# Mutating a minibinder against a Rhodospirillales solute-binding protein

The target is a solute-binding protein family 3/N-terminal domain-containing protein from Rhodospirillales.

Target sequence: MFKALALVGAVTAGMAGVAQADPIKVGYVEFPPYSYTDNGKPAGSLIETLQKVAADQGIELAIESVPARRLMAALPLGELDLFLGVKTAKEFEGTTLASANPIDTVEMNAYALNEAPAVKVKEDLAGKAVIALNGFSLGGWRAWMEDPANKVTLVDARTTEQALALLEAGRAPVFIQWSKPVQTALAAKPMPALKTTSISSTPVYFVVSKKAPGAEALMAKLEAGFQKLKASGALK

Starting binder: QYYFSPNMNKDEREQMKKVLDYLKDLSEKDPKKYLKILRSLDTDDDVLKFLKDFGMDEETIKKHPDDLVKSLDMFLLIGLMGE

Co-folded model of the target and the binder:
């Protein structure tokens, strides 16, 4: 008798609770292979991680590509609920929650053939030829290399694939680039002789607007799902 | 330091560099005004209008509209995804 009433009550409460979740508004910037748009759909390692975590936690997502300038304003204002990136942006101070653990890492590397390049600070490049993609700032390293006082010979490339070809052809001893474009290029055309030194490594996080509906509960679900799936080997 | 398209010449890059230097300095010295400017730049056309109002010549804007927007977005992207 009392078991039948308990079953009815539990089923009703459980069904109502599941049906009330609104889609979480997610913004991403175009930064392949971490986040990008592929055939009109969100893609990349950060997006795949988010989609798996959201599916595990029963979170509905509305994912859109937005320019960085819009994201910087929209997240503090709660026009977007979730972003995947750094937690330390000045624009986010006091307006966001960040996950306790990173979900990926954005790396800038030095690349060379046969031996890992001895490059940890920009001054290590003085007097050398350096391959870099034309127009990239490389966290301020390009401007330093362009200053004639520093004696760097820049060898410009238009694509990561061209840069790797220039390195292989001996046009410079070292190539400086973000890790993921190089990883993508190497997946398409392996270079076993390529050796890598990490220059910088920037962790990236779930970043939730404090104005998001149930912002603390959302972050708790994201963290729980991420830790569960990471522990099971389901991520990557 | 900043991203510029290989299609932009030295003078065009210098015009955009002045804009990015202004925004970088503003982000440090007046974050409230900096965020207000960023919030006003919702569309690509908003960015191009901002560049024109800043003093960039209209010939440069007409030649490189997408490249100029990309320079701004890459400047901000580095702040969002790493240094």
């Amino acid at each position: 008798m009392f078991k039948a009433l308990a079953l009815v009550g539990a089923v009703t409460a459980g069904m109502a609770g599941v049906a009330q979740a609104d889609p979480i508004k997610v913004g991403y910037v175009e930064f392949p292979p971490y986040s990008y748009t592929d055939n009109g759909k969100p893609a990349g390692s950060l997006i795949e991680t988010l989609q798996k975590v959201a599916a595990d936690q029963g979170i509905e997502l509305a994912i859109e590509s937005v320019p960085a300038r819009r994201l910087m304003a929209a997240l503090p204002l709660g026009e977007l609920d979730l972003f995947l990136g750094v937690k330390t942006a000045k624009e986010f101070e006091g307006t966001t929650l960040a996950s306790a653990n990173p979900i990926d890492t954005v790396e800038m590397n030095a690349y060379a053939l046969n031996e890992a390049p001895a490059v940890k600070v920009k001054e290590d490049l003085a007097g050398k030829a350096v391959i870099a993609l034309n127009g990239f700032s490389l966290g301020g390293w390009r401007a330093w290399m362009e200053d004639p006082a520093n004696k760097v010979t820049l060898v410009d490339a238009r694509t990561t694939e061209q840069a790797l070809a220039l390195l292989e052809a001996g046009r410079a001893p070292v190539f400086i680039q973000w890790s993921k474009p190089v990883q993508t290029a190497l997946a398409a055309k392996p270079m076993p002789a390529l050796k890598t030194t990490s220059i910088s490594s920037t962790p990236v996080y779930f970043v939730v607007s404090k104005k998001a509906p149930g912002a603390e509960a959302l972050m708790a679900k994201l963290e729980a799902g991420f830790q569960k799936l990471k522990a099971s080997g389901a991520l990557k | 330091q900043y991203y510029f398209s290989p299609n932009m010449n030295k003078d065009e890059r210098e015009q955009m560099k002045k804009v990015l230097d202004y925004l970088k300095d503003l982000s440090e010295k007046d974050p409230k005004k900096y965020l207000k400017i960023l919030r006003s730049l919702d569309t690509d056309d908003d960015v191009l209008k901002f560049l024109k109002d800043f003093g960039m010549d209209e010939e440069t804007i007409k030649k490189h509209p997408d490249d100029l927007v990309k320079s701004l977005d890459m400047f901000l992207l580095i702040g969002l995804m790493g240094e």

Every structure and every verdict on binding here comes from prediction, not measurement.

## 1. Asp42Ile and Leu72Arg

The starting binder is the first template, the best design so far. How does it respond to Asp42Ile in a loop and Leu72Arg in helix 5?

Result: Predicted affinity decreases sharply, and the template stays. Asp42 originally forms a salt bridge with target Arg70, while Leu72 grazes target Arg69. The mutant cannot be placed reliably, but removing an acid and adding a positive charge beside these arginines plausibly causes repulsion.

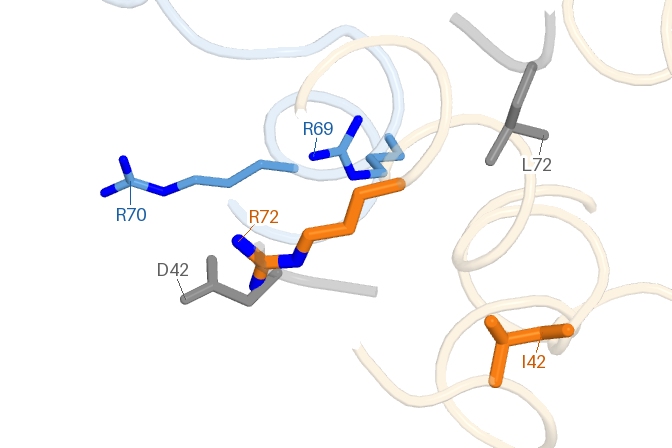
Asp42Ile and Leu72Arg overlaid on the template's pose near target Arg69 and Arg70, with old side chains gray, new ones orange and target residues blue. Here and below, any dashes link polar atoms that lie close in one sampled model; the text follows the consensus of the predictions, so the two can differ.

## 2. Leu77Phe and Leu80Met

What do Leu77Phe and Leu80Met, both in helix 5, achieve?

Result: Predicted affinity is about unchanged, and neither is kept. Phe77 rests on target Val29 and Phe31, as the leucine does. Met80 keeps target Met72 and Phe83 and adds Val29, but loses Ala68, Leu71, Phe92 and the backbone hydrogen bond to Val86. Gains elsewhere, including a salt bridge from binder Arg13 to target Asp147, may compensate.

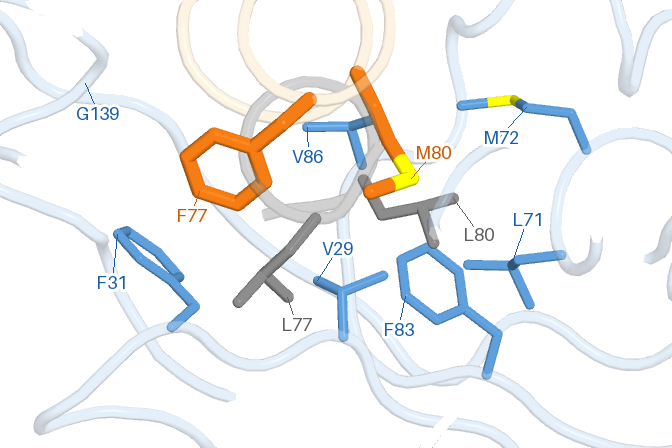
Leu77Phe and Leu80Met with target Val29, Phe31, Met72 and Phe83.

## 3. Asp73Glu

Does lengthening an acid in helix 5, Asp73Glu, matter?

Result: Predicted affinity increases greatly, and this mutant becomes the template. Asp73 pairs with target Arg69, whereas Glu73 lies against target Pro67 and Ala68 and hydrogen-bonds to the Ala68 backbone. The extra methylene probably lets the carboxylate reach that backbone at the start of a target helix. Farther away, binder Tyr3 meets target Ala143, and binder Arg13 pairs with target Asp147.

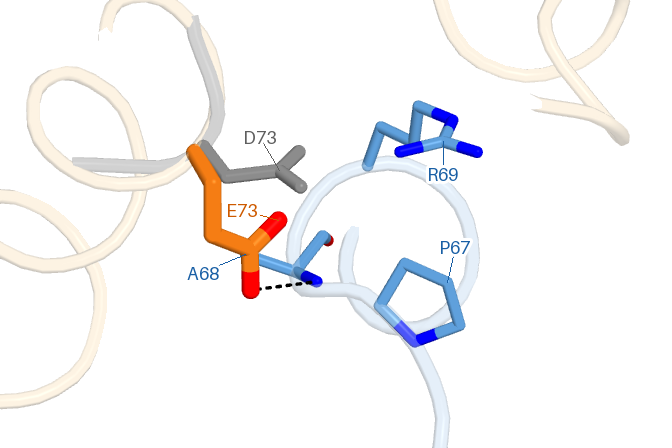
Asp73Glu with target Pro67, Ala68 and Arg69, the earlier binder overlaid on the mutant's pose.

## 4. Leu38Val and His64Leu

What follows from Leu38Val in helix 2 together with His64Leu in a loop?

Result: The pair is computed to be strongly unfavorable and is dropped. In the template, Leu38 leans on target Met72, and His64 has no consistent partner on the target. A shorter side chain may fit Met72 less well, but the mutant's pose is too uncertain to show which mutation is responsible.

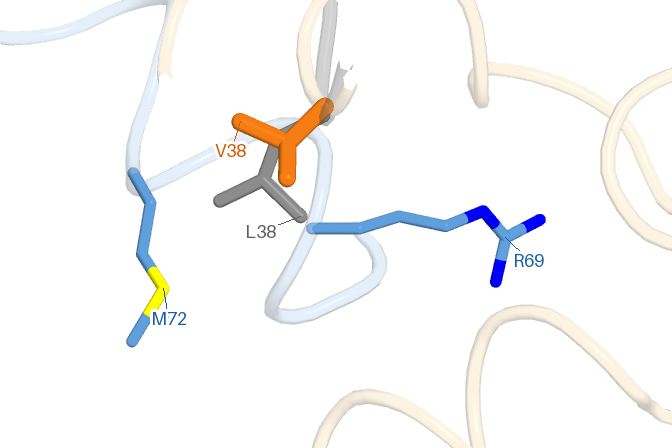
Leu38Val overlaid on the template's pose, with target Arg69 and Met72.

## 5. Thr43Gln and Leu80Ile

How does the binder fare with Thr43Gln in a loop and Leu80Ile in helix 5?

Result: It comes out far behind in the prediction. Either residue at 43 only brushes target Arg69. Ile80 keeps the backbone bond to target Val86 and gains Val29, but loses Leu71 and Phe92. This suggests that a β-branched side chain fits the hydrophobic pocket poorly, though Leu80Ile is not tested alone.

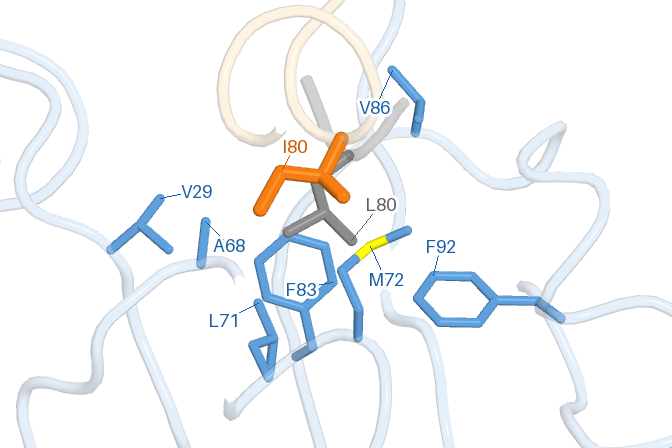
Leu80Ile among target Val29, Leu71, Met72, Phe83 and Phe92.

## 6. Val47Glu and Glu73Phe

What happens with Val47Glu in helix 3 and Glu73Phe in helix 5?

Result: Predicted affinity decreases steeply, and no dependable pose emerges. Phenylalanine cannot reproduce Glu73's hydrogen bond to the target's Ala68 backbone, and Glu47 puts a charge where valine gives target Arg69 a nonpolar surface. Either could explain the loss.

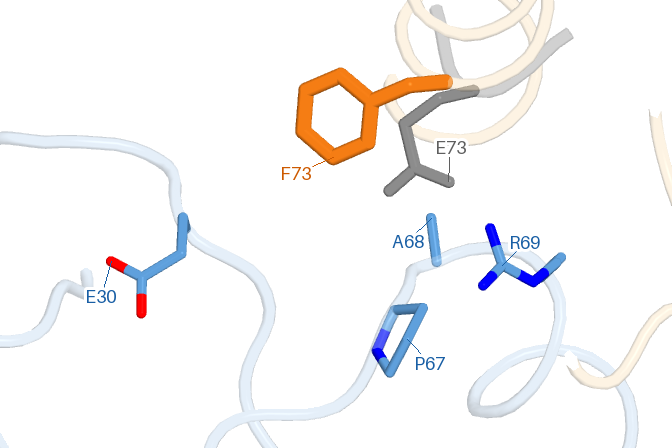
Glu73Phe with target Glu30, Pro67, Ala68 and Arg69.

## 7. Arg39Lys and Asp42Ser

Where do Arg39Lys in helix 2 and Asp42Ser in the next loop leave the design?

Result: It finishes roughly level in the prediction, so the template stays. Lys39 preserves the salt bridge to target Glu79 and the contact with target Leu77, giving up Ala73. In this template Asp42 only skims target Arg69 and Arg70, as does serine, so little appears to be at stake.

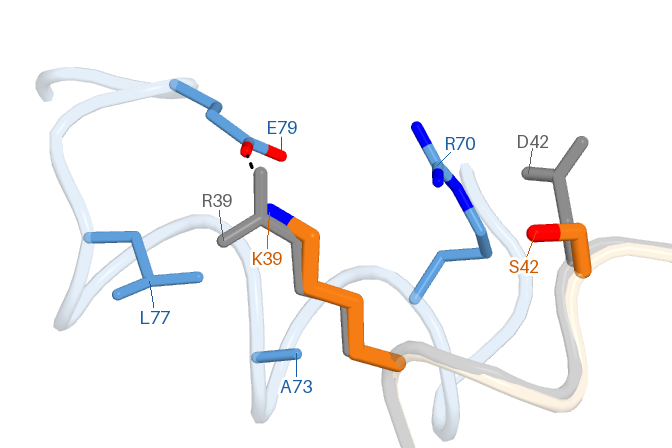
Arg39Lys and Asp42Ser with target Arg70, Ala73, Leu77 and Glu79.

## 8. Met81Glu

What is the effect of Met81Glu, at the end of helix 5?

Result: The mutation is computed to be unfavorable. Met81 covers target Val29, Phe31, Phe83 and Gly85. Glutamate retains only Phe31 of these and hydrogen-bonds to target Ser137, while binder Leu80 loses its backbone bond to target Val86. The polar gain apparently cannot repay the lost hydrophobic packing.

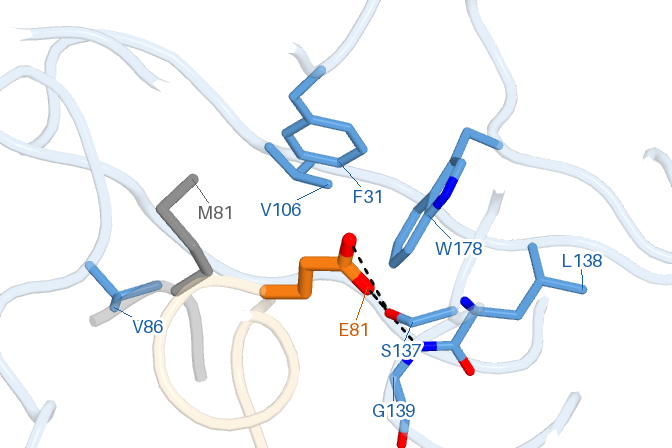
Met81Glu with target Phe31, Val86 and Ser137.

## 9. Asp42Glu and Glu83Gln

How do Asp42Glu in a loop and Glu83Gln at the binder's C-terminus play out?

Result: The mutant comes out ahead in the prediction and becomes the template. Position 42 remains marginal. Where Glu83 simply touches target Ser200, Gln83 settles against target Phe31, Val106 and Trp178 and hydrogen-bonds to Ser200 and Thr202. A neutral amide is probably easier to bury there than a carboxylate, although the two mutations are not separated.

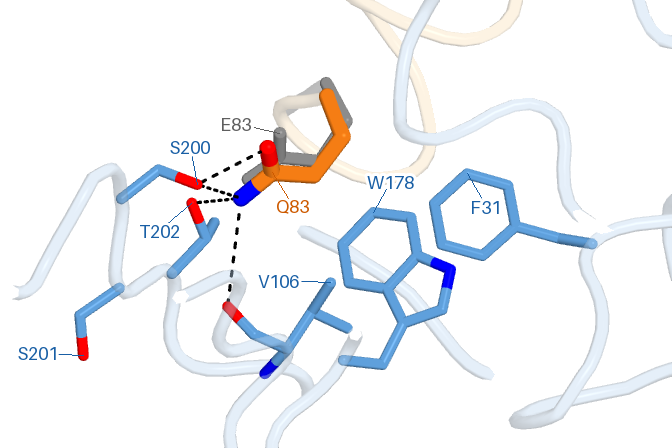
Glu83Gln with target Phe31, Val106, Trp178, Ser200 and Thr202.

## 10. Arg13Lys and Gly79Lys

What comes of Arg13Lys in helix 1 and Gly79Lys in helix 5?

Result: Predicted affinity increases, and both join the template. Lys13 maintains the salt bridge to target Asp147. Gly79 hardly reaches the target, but Lys79 lies along target Met72 and pairs with Glu91, a setting suited to its hydrocarbon stem and charged tip. The backbone of binder Gly82 also gains a hydrogen bond to target Thr202. These additions may explain the pair's advantage.

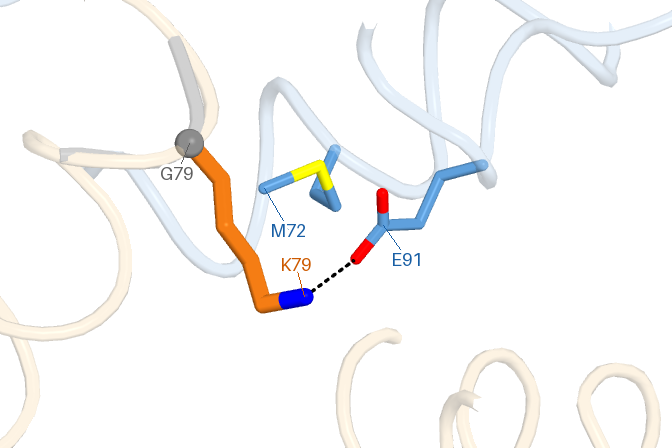
Gly79Lys with target Met72 and Glu91.

## 11. Ser40Lys and Glu73Asp

What if Ser40Lys in helix 2 accompanies Glu73Asp in helix 5?

Result: The combination is computed to be unfavorable. Neither residue at 40 engages the target consistently. Asp73 returns to target Arg69, abandoning Pro67 and the Ala68 backbone, and binder Leu41 and Thr43 lose contacts with Arg69. Together with mutant 3, this suggests that the acid's reach matters.

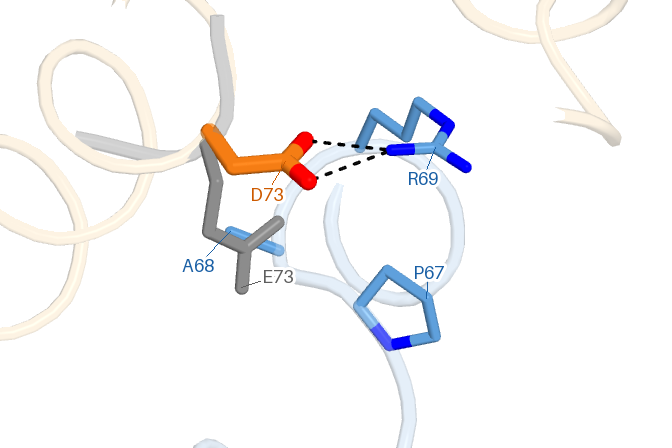
Glu73Asp with target Pro67, Ala68 and Arg69.

## 12. Leu41Asp and Thr43Tyr

How does the loop after helix 2 respond to Leu41Asp and Thr43Tyr?

Result: The mutant falls far behind in the prediction. Leu41 holds target Arg69 through packing and a backbone hydrogen bond, whereas Asp41 makes no lasting contact despite its complementary charge. Tyr43 keeps its own backbone bond and spreads over target Pro67, Arg69 and Arg70. Losing the leucine may unsettle the loop, though the bulky tyrosine could also contribute.

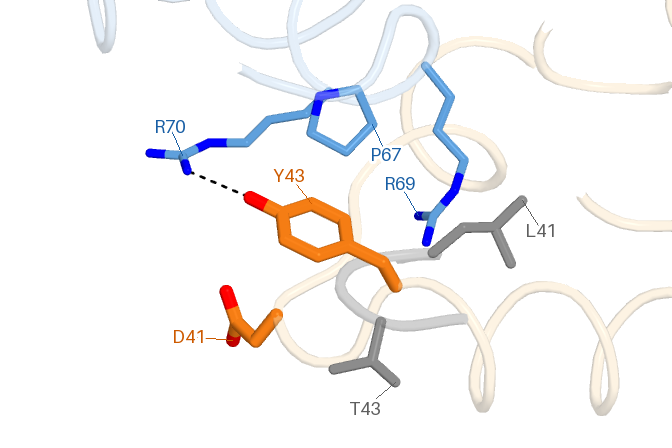
Leu41Asp and Thr43Tyr with target Pro67, Arg69 and Arg70.

## 13. Leu38Val and Leu80Met

What does pairing Leu38Val in helix 2 with Leu80Met in helix 5 do?

Result: Predicted affinity decreases greatly. Val38 touches target Arg69 as well as Met72, and Met80 keeps the leucine's partners except target Ala68. However, binder Arg39 loses its salt bridge to target Glu79, and binder Leu41 and Thr43 lose contacts with Arg69. Small changes of shape around Met72 seem to spread to neighboring positions.

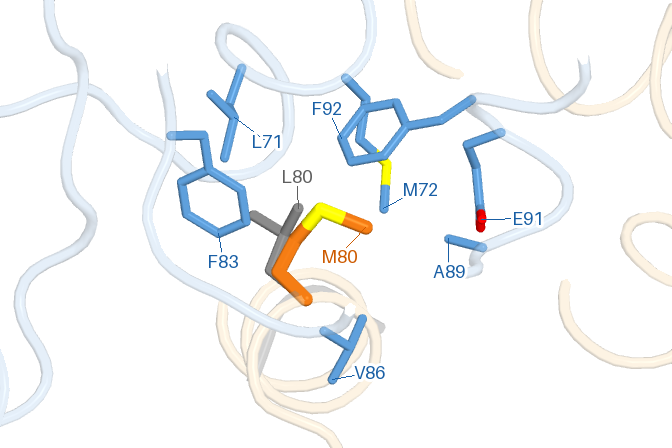
Leu80Met with target Leu71, Met72, Phe83 and Phe92.

## 14. Tyr34Phe and Glu73Leu

How do Tyr34Phe in helix 2 and Glu73Leu in helix 5 compare with the template?

Result: They come out behind in the prediction. Phe34 still rests on target Glu91 but lacks the hydroxyl that hydrogen-bonds to it. Leu73 scarcely reaches target Ala68, and its side chain cannot bond to that backbone. Both mutations remove polar interactions, so they may share the cost.

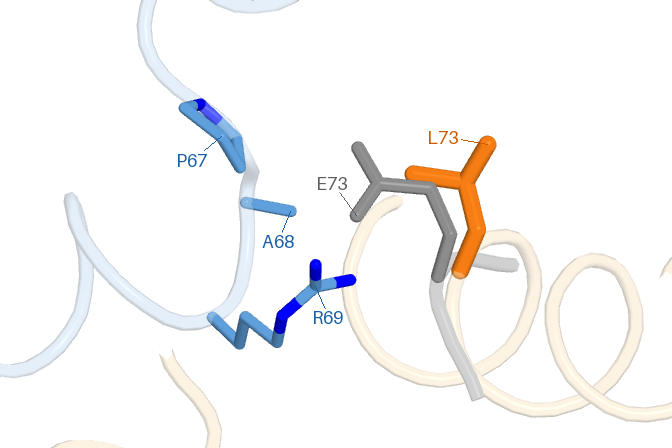
Glu73Leu with target Pro67, Ala68 and Arg69.

## 15. Leu38Lys and Leu80Met

What happens when Leu80Met is combined with Leu38Lys in helix 2?

Result: This is computed to be highly unfavorable. Lys38 leaves target Met72 for a salt bridge with target Glu91, and binder Tyr34 loses its hold on that glutamate. Met80 gives up target Phe92 and the backbone bond to Val86. The new charge pair may displace more useful interactions.

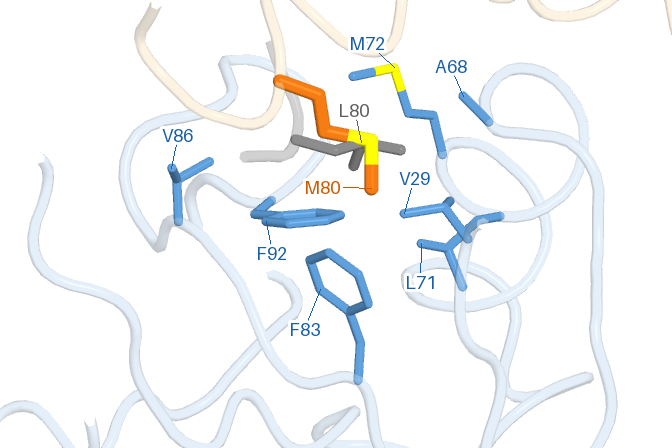
Leu80Met with target Ala68, Met72, Val86 and Phe92.

## 16. Asp44Arg and Leu80Met

And when Leu80Met comes with Asp44Arg in helix 3?

Result: Predicted affinity decreases. Asp44 forms a salt bridge with target Arg69, which Arg44 only grazes, as expected of like charges. Met80 keeps the backbone bond to target Val86 but trades Phe92 for Val29. Charge reversal is a plausible cause, though its share is not isolated.

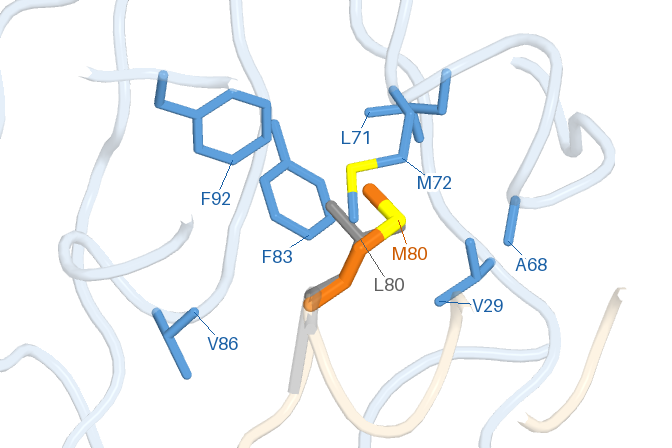
Leu80Met with target Val29, Met72, Val86 and Phe92.

## 17. Met81Gly

What does Met81Gly do at the end of helix 5?

Result: It puts the mutant far behind in the prediction. With no side chain, the packing against target Val29, Phe31, Phe83 and Gly85 disappears. The bond from binder Leu80 to target Val86 also goes, as does the salt bridge from binder Lys13 to target Asp147. Glycine probably leaves the hydrophobic patch uncovered and may loosen the helix end.

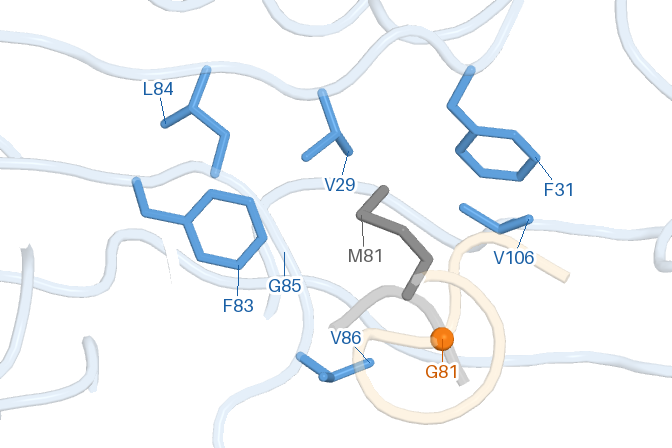
Met81Gly with target Val29, Phe31, Phe83, Gly85 and Val86.

## 18. Leu38Val

How does Leu38Val in helix 2 fare alone?

Result: Predicted affinity decreases, and the template stays. Val38 touches target Met72 and Arg69, but binder Arg39, Leu41 and Thr43 lose the same contacts as in mutant 13. The shorter, branched side chain may shift helix 2 and its loop. The larger drop in mutant 13 implies that Leu80Met adds a cost there.

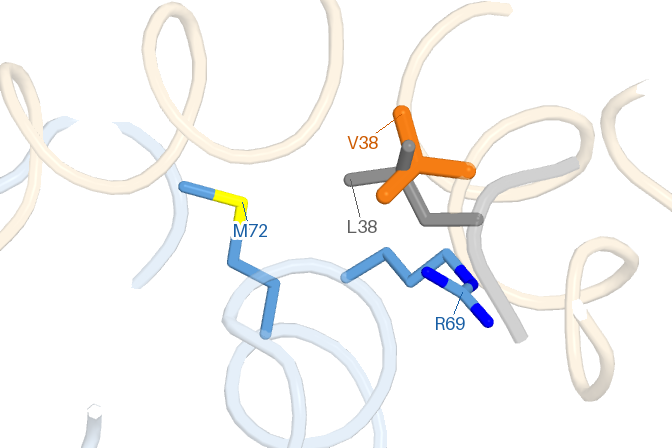
Leu38Val with target Arg69 and Met72.

## The final design and what the target wants

The best design is mutant 10, which carries Arg13Lys, Asp42Glu, Asp73Glu, Gly79Lys and Glu83Gln. Its predicted affinity is far above that of the starting binder, and its interface is modelled with confidence.

Final binder: QYYFSPNMNKDEKEQMKKVLDYLKDLSEKDPKKYLKILRSLETDDDVLKFLKDFGMDEETIKKHPDDLVKSLEMFLLIKLMGQ

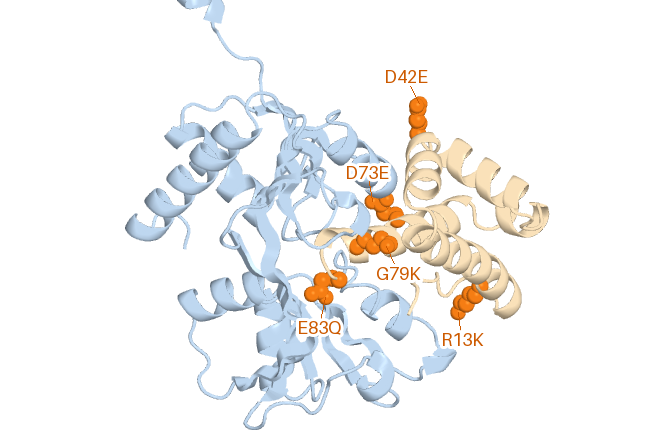
The final complex, with the target pale blue, the binder pale orange and side chains that differ from the start as orange spheres.

The predictions favor a hydrophobic center: binder Leu80 in the pocket of target Ala68, Leu71, Met72, Phe83 and Phe92, binder Met81 over target Val29 and Phe31, and binder Leu38 on target Met72.

Around it, they favor polar groups with suitable reach, most clearly glutamate at binder position 73, which bonds to the target's Ala68 backbone. Lys79 facing target Glu91 and a neutral Gln83 beside target Trp178 also look useful, though each arrives with a second mutation. The best design holds target Arg69 with binder Leu41, the Thr43 backbone and Asp44, and target Glu91 with the hydroxyl of binder Tyr34. Arginine or lysine appears to serve at binder positions 13 and 39.

The predictions disfavor valine at binder position 38, a shorter acid at 73, and glutamate or glycine at 81. Paired mutations also caution against nonpolar residues at 73, replacing Leu80 or Leu41, lysine at 38, and positive charge near target Arg69.